The target is a bacterial PPM-type phosphatase domain-containing protein.

Target sequence: MRLSAAHLTRPKVGEVENGDGVLVRREGPYTLLAVVDALGHGPAAAQASAEALRCLGQVALSSSVASVAEALHVALKHGRGAAAMLAVFDGHTLHCAGVGNVELRTVGTRVPVLPTPGILGQSFRTLRTLSTPLVVGDRVALFSDGLSFRVDLEQVRTQSPDMACAFLLERFGRTTDDATVLVADVEPS

Starting minibinder: MKKKEFKKFLKKGLKEDDLKELEEMLEQFIEDFKYMKKKGLSGEELKNFVKKFIRELKRFIKYIEEQ

A model of the two together, with the target as the first chain:
């Protein structure tokens, strides 16, 4: 099985720089889905998210999702900290780890991830991970707190990932914050 | 509700491991809140962080009720 993914991000209205980061990265059979929400907004937050994305662009995806989270934690130690949701798909199973308040929701298979309390780059408790086998037709969505907690994936159930991202950001995105959404569908190889 | 009565209420509805996890969540929240104040985040950003923590607590409570 493979993921078909799209994402959309924008800075807080009135800002040029974006404190959110989003990444879909493939390495062999592995696909990383990541949303990073750096604390605050403006240049310091944008610098932190850029550092996070550089780290996530280089880490080995064949390692555990916990190793990815620890690498990110080390990378952010000298700047402003961040929340993140990390999901690594190995072609069968979605391996999830979240620190702080970045959402992961699904349509189809339930993936009840409990984010670990804390801030990447500062401190967090024992990292919680969840590994869940997916099936064709499942949808995974990750979004920063720039989208309302009232996000409703049923409203985009029949839309492609890119159309779903546009709709969710338009309908549920807050103008008072950086806003980011990522949608991935599980497809046959 | 008095502190003694509140503790009795919590023990009636919570297993020891769940109570320990709740305590860790609360401790980390306080650390995070202090860190965000030190980094100069706005009152609105701090308020939003508190709202998210309340949502996290509600999710945790729902999880233990489903066990």
């Amino acid at each position: 099985m493979r993921l078909s993914a799209a994402h959309l991000t924008r800075p807080k209205v009135g800002e040029v720089e974006n404190g959110d980061g989003v990444l879909v990265r493939r390495e062999g059979p592995y696909t990383l889905l990541a949303v990073v929400d750096a604390l605050g907004h403006g240049p310091a937050a944008a610098q932190a998210s850029a550092e996070a994305l550089r780290c996530l662009g280089q880490v080995a995806l064949s390692s555990s999702v916990a190793s990815v989270a620890e690498a990110l934690h080390v990378a952010l130690k000298h700047g402003r900290g961040a929340a993140a949701m990390l999901a690594v798909f190995d072609g069968h199973t979605l391996h999830c780890a979240g620190v702080g308040n970045v959402e992961l929701r699904t349509v189809g298979t339930r993936v009840p991830v409990l984010p670990t309390p804390g801030i990447l780059g500062q401190s967090f408790r024992t990292l919680r991970t969840l590994s869940t086998p997916l099936v064709v037709g499942d949808r995974v969505a990750l979004f920063s707190d720039g989208l309302s907690f009232r996000v409703d994936l049923e409203q985009v159930r029949t839309q492609s990932p890119d159309m779903a991202c546009a709709f969710l950001l338009e309908r549920f995105g807050r103008t008072t914050d950086d806003a980011t959404v990522l949608v991935a569908d599980v497809e046959p190889s | 509700m008095k502190k003694k009565e509140f503790k009795k209420f919590l023990k009636k509805g919570l297993k020891e491991d769940d109570l320990k996890e709740l305590e860790e969540m609360l401790e980390q929240f306080i650390e995070d809140f202090k860190y965000m104040k030190k980094k100069g985040l706005s009152g609105e950003e701090l308020k939003n962080f508190v709202k998210k923590f309340i949502r996290e607590l509600k999710r945790f409570i729902k999880y233990i009720e489903e066990q």

All structures and binding outcomes here are computed predictions, not measurements.

## Design 1: p.Asp32Ile

Binder Asp32, in helix 2, rests against target Gly118 and Ile119. With isoleucine, predicted binding is weaker than for the starting design, which remains the reference. No reliable pose emerges; a branched, nonpolar side chain may fit poorly against this strand.

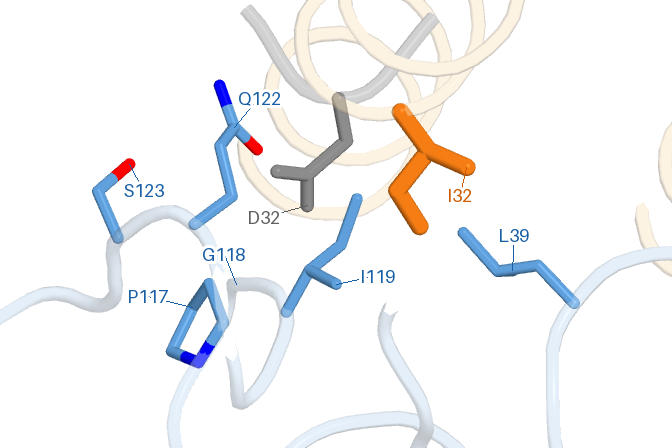
p.Asp32Ile near target Gly118 and Ile119, with the old side chain gray, the new one orange and target residues blue. The close-ups each come from a single predicted structure, whose polar contacts are dashed; the discussion ignores those that don't recur across predictions.

## Design 2: p.Tyr35Phe

Binder Tyr35, also in helix 2, lies against target Leu39, Ile119 and Gln122. Removing its hydroxyl is predicted to be harmless, and the reference stands. Phenylalanine loses Leu39, and binder Glu31 loses its salt bridge to target Arg125. The ring keeps Ile119 and Gln122, suggesting that it matters more than the hydroxyl.

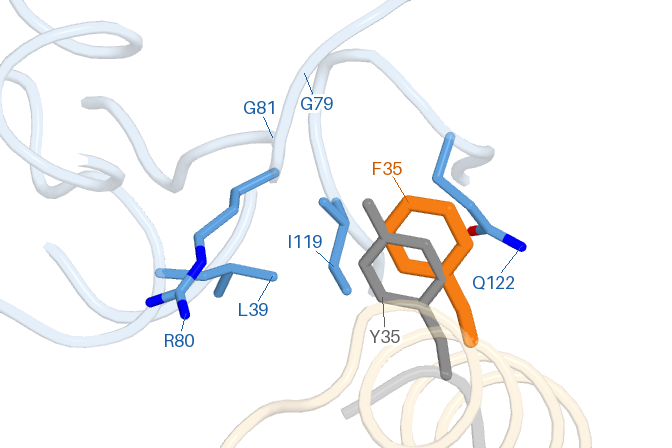
p.Tyr35Phe with target Leu39, Ile119 and Gln122.

## Design 3: p.Arg59Gln

In helix 3, binder Arg59 forms a salt bridge with target Glu103. The modelled interaction gets much weaker with glutamine, and its placement is uncertain. This shorter, polar residue probably gives up the bridge without offering anything in exchange.

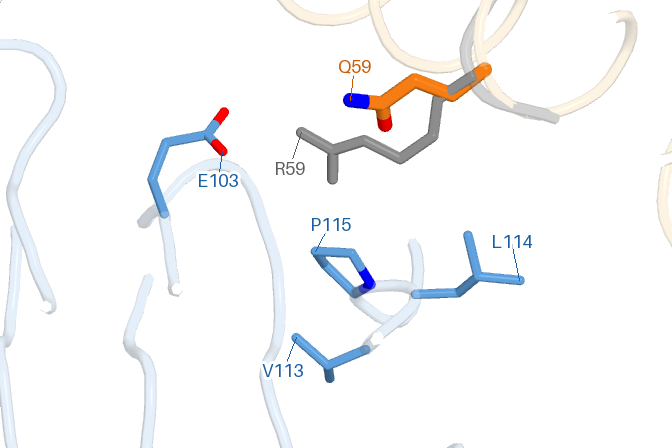
p.Arg59Gln, superposed, near target Glu103 and Pro115.

## Design 4: p.Glu45Met

Binder Glu45, early in helix 3, touches target Gly40. Methionine underperforms badly in silico. There is no dependable pose to interpret, but this target loop may favor a carboxylate.

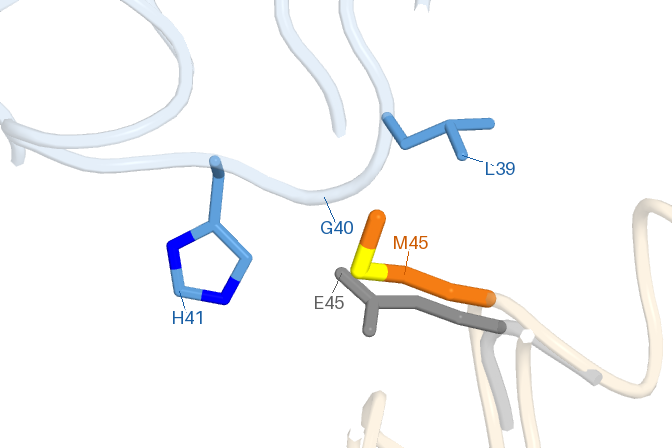
p.Glu45Met, superposed, beside target Leu39, Gly40 and His41.

## Design 5: p.Gln28Trp

From helix 2, binder Gln28 packs against target Pro117 and Gly118 and hydrogen-bonds to Ser123 and Arg125. Tryptophan is predicted to be very harmful. The binder cannot be placed confidently, perhaps because the bulky ring crowds the site and cannot reproduce those bonds.

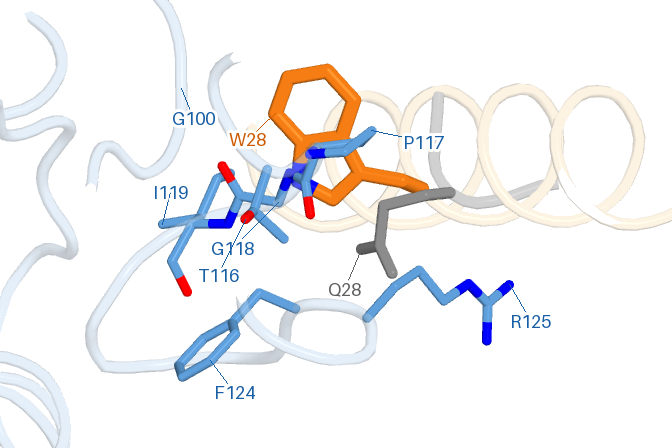
p.Gln28Trp, superposed, near target Pro117, Gly118 and Arg125.

## Design 6: p.Asp32Glu

This substitution lengthens the binder's aspartate beside target Gly118 and Ile119 by one methylene. Predicted binding is much weaker, with no trustworthy pose. Since the charge is preserved, limited room is a likely explanation, consistent with the isoleucine result.

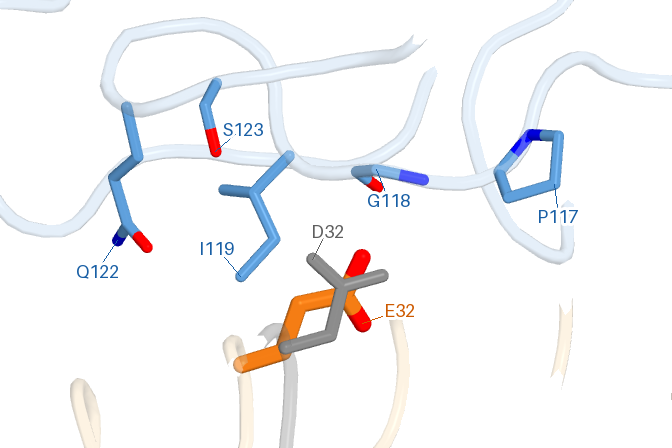
p.Asp32Glu beside target Gly118, Ile119 and Gln122.

## Design 7: p.Glu45Leu

Leucine replaces the binder glutamate that touches target Gly40. The modelled interaction gets weaker, though the drop is smaller than with methionine. The pose is again unresolved, and a nonpolar group seems a poor substitute for the acid.

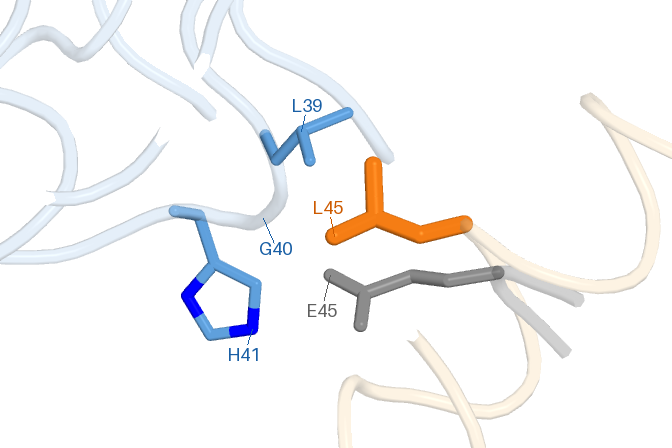
p.Glu45Leu, superposed, near target Gly40 and His41.

## Design 8: p.Lys62Arg

Binder Lys62, late in helix 3, has no consistent target partner. The arginine design outperforms in silico and becomes the reference.

Arg62 sits near target Arg105, a like charge that does not explain the gain. Shifts elsewhere may contribute: binder Lys39 hydrogen-bonds to the target Gly79 backbone, and binder Arg55 trades target Phe149 for Arg174. However, binder Gln28 loses its bond to target Arg125, and binder Lys52 its salt bridge to target Asp145.

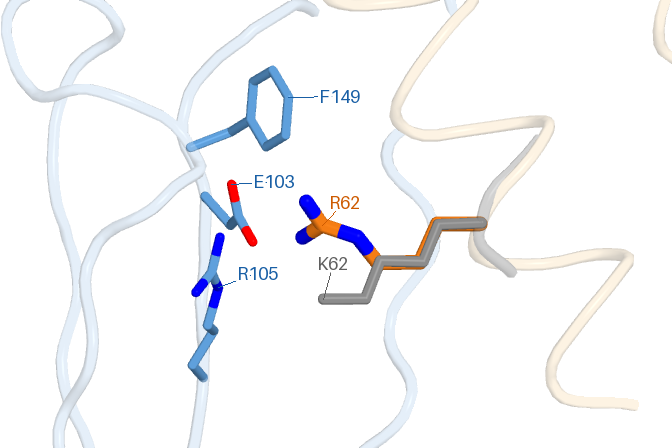
p.Lys62Arg, superposed, with target Glu103, Arg105 and Phe149.

## Design 9: p.Asp32Trp

In this reference, binder Asp32 contacts target Ile119. Tryptophan makes predicted binding far weaker and yields no credible pose. Every replacement so far is bulkier than aspartate, which points to a tight space.

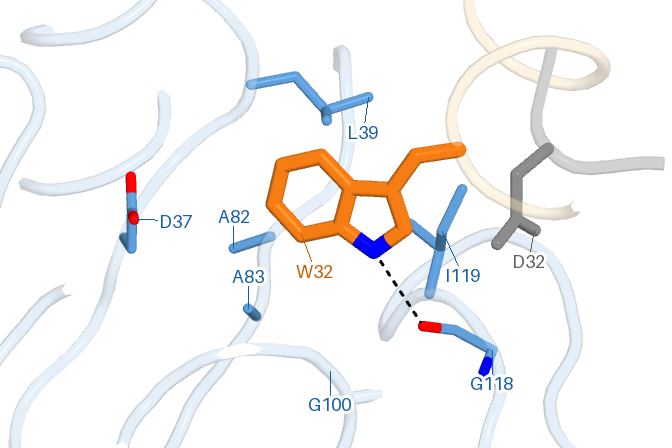
p.Asp32Trp among target Leu39, Gly118 and Ile119.

## Design 10: p.Glu44Leu

Binder Glu44, near the start of helix 3, forms a salt bridge with target Lys12. Leucine is predicted to be harmful. It finds no steady partner, and the binder's Lys39 and Arg55 release target Gly79 and Arg174, although its Lys52 regains target Asp145. The cost may reflect these shifts together with the lost bridge.

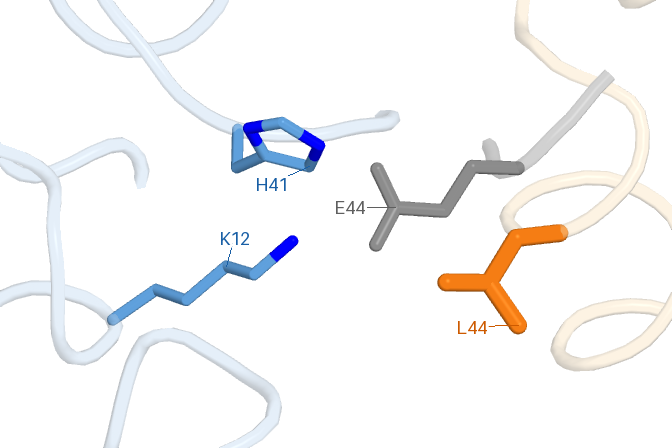
p.Glu44Leu with target Lys12 and His41.

## Design 11: p.Glu45Gln

Binder Glu45 now packs against target Gly40 and His41, hydrogen-bonds to the His41 backbone and pairs with Arg80. With glutamine, the modelled interaction gets much weaker, and no convincing pose remains. Glutamine keeps the shape but not the charge, so, alongside methionine and leucine, it suggests that the negative charge is what counts.

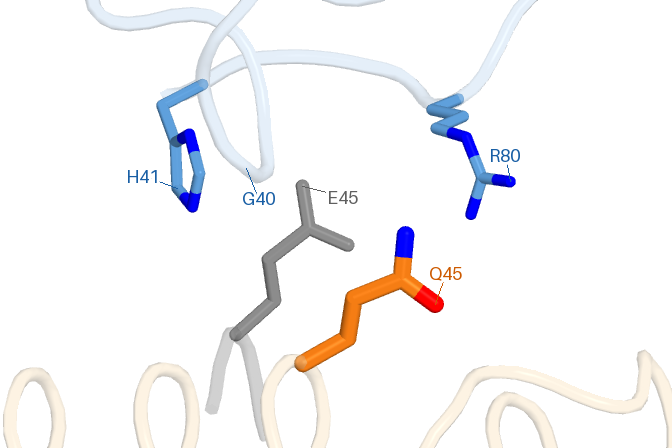
p.Glu45Gln with target Gly40, His41 and Arg80.

## Design 12: p.Leu41Phe

Binder Leu41, in the loop between helices 2 and 3, nestles against target Leu39 and Arg80. Predicted binding is much stronger with phenylalanine, and this design becomes the reference.

The ring keeps the same partners and probably covers them more fully. Binder Gln28 regains its bond to target Arg125, binder Arg59 pairs with target Asp145, and binder Arg62 bonds to the target Phe149 backbone. Bonds to the target Gly79 and Gly81 backbones disappear, as does the bridge to target Lys12, so these appear dispensable.

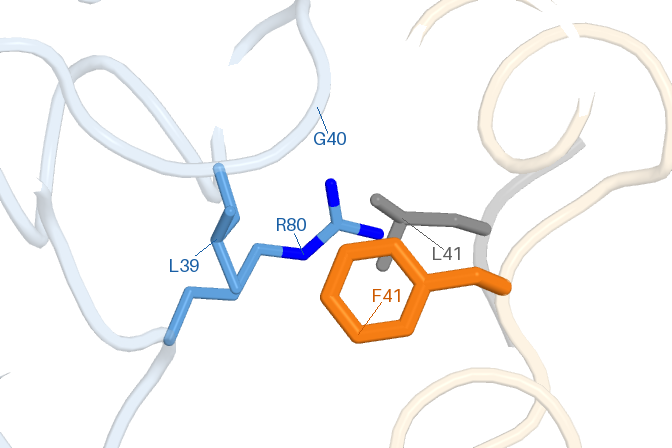
p.Leu41Phe against target Leu39, Gly40 and Arg80.

## Design 13: p.Arg59Met and p.Phe60Tyr

Binder Arg59 hydrogen-bonds to target Asn101 and pairs with Glu103 and Asp145, while binder Phe60 touches target Leu114. Together the substitutions are predicted to be helpful, and both enter the reference.

Met59 packs against target Asn101, Glu103, Pro115 and Phe149, and Tyr60 keeps Leu114. Binder Arg55 switches its salt bridge from target Asp145 to Glu103, and binder Lys52 takes up Asp145. Nonpolar packing, with neighbors covering the acids, may supply what glutamine at 59 could not, but neither substitution can be credited alone.

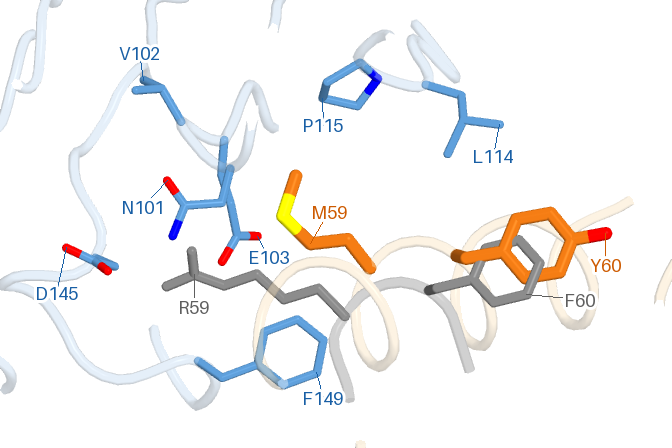
p.Arg59Met and p.Phe60Tyr with target Asn101, Glu103, Leu114, Pro115 and Phe149.

## Design 14: p.Asn48Asp

Binder Asn48, in helix 3, makes no lasting target contact. Aspartate leaves predicted binding about the same and is not kept. It also lacks a partner, so the added charge is probably too remote to matter.

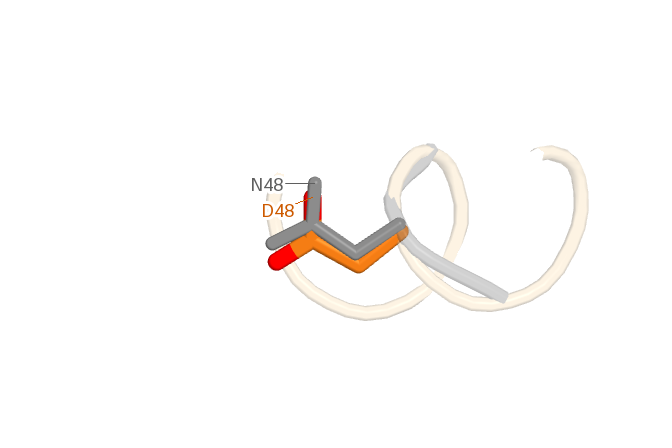
p.Asn48Asp, with no target residue close enough to be drawn.

## Design 15: p.Tyr63Met

Binder Tyr63, late in helix 3, lies on target Pro112 and Leu114. Methionine underperforms in silico. It touches the same residues, but a flexible chain may cover this nonpolar patch less well than a flat ring.

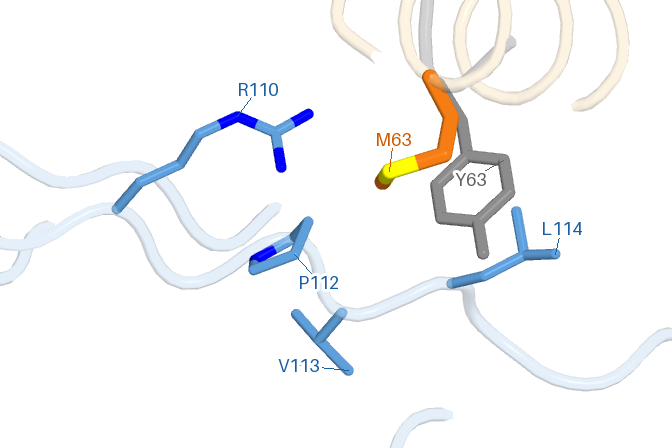
p.Tyr63Met over target Pro112 and Leu114.

## Design 16: p.Arg55Gln and p.Arg62Leu

Both binder arginines form salt bridges with target Glu103 and pack against Phe149. Arg55 also touches target Asn101 and Asp145 and bonds to the Leu147 backbone, while Arg62 bonds to the Phe149 backbone. Replacing both makes the modelled interaction much weaker.

Gln55 only grazes target Phe149, Leu62 has no stable contact, and binder Glu45 loses target His41. Dismantling the polar network probably explains the drop, though each substitution's share is unknown.

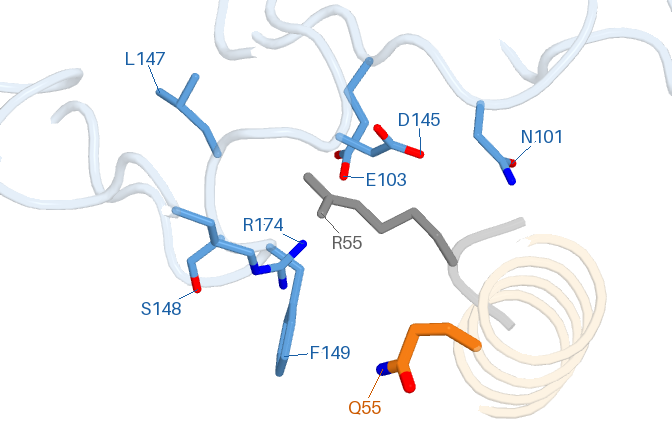
p.Arg55Gln near target Asn101, Glu103, Asp145, Leu147 and Phe149.

## Design 17: p.Lys58Met

Binder Lys58, in helix 3, leans on target Phe149. Methionine is predicted to be neutral, so the reference stays. The packing persists, suggesting that it depends on the chain rather than the charge. Hydrogen bonds from binder Glu24 to target Arg125 and binder Arg62 to target Phe149 vanish without evident cost.

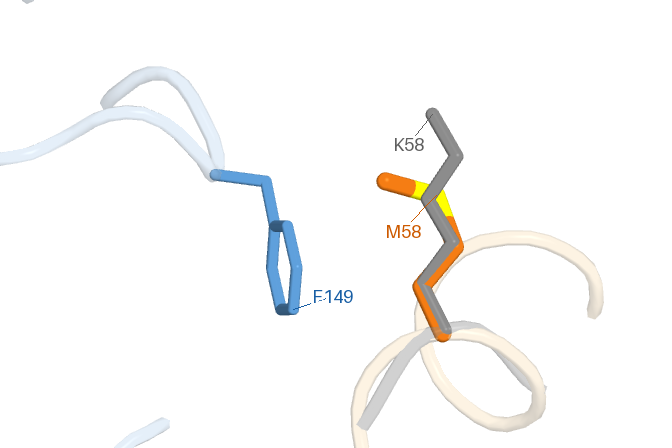
p.Lys58Met beside target Phe149.

## What the predictions favor

The best is design 13, carrying p.Leu41Phe, p.Arg59Met, p.Phe60Tyr and p.Lys62Arg. Its predicted binding is much stronger than the starting design's, and its interface is modelled with confidence.

Final sequence: MKKKEFKKFLKKGLKEDDLKELEEMLEQFIEDFKYMKKKGFSGEELKNFVKKFIRELKMYIRYIEEQ

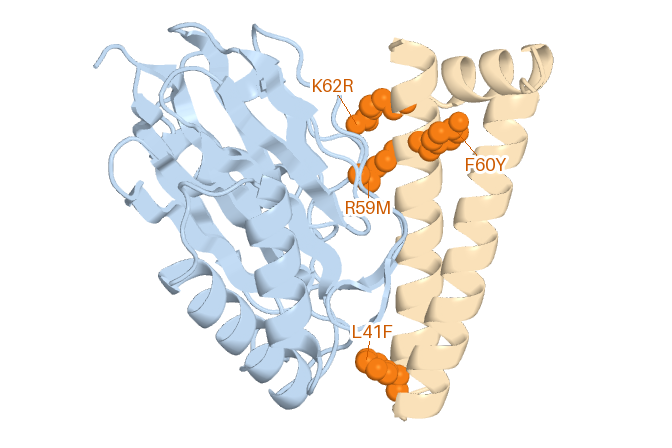
The final complex, with the target pale blue, the binder pale orange and side chains that differ from the start as orange spheres.

Along the target's Pro117 to Arg125 stretch, the predictions favor a binder with polar Gln28, compact Asp32 and an aromatic ring at 35. Against target Leu39, Gly40, His41 and Arg80, they favor phenylalanine at binder position 41 and a negative charge at 45.

Around target Glu103, Asp145 and Phe149, the preferred binder has the long, basic Lys52, Arg55 and Arg62, plus Met59, tested only alongside Tyr60. Aromatic rings at binder positions 60 and 63 cover target Leu114 and Pro112. Binder positions 48 and 58 tolerate the replacements tried.

On the binder, the predictions argue against bulk at 28 or 32, uncharged residues at 45, leucine at 44, glutamine at 59, methionine at 63, and removing Arg55 and Arg62 together.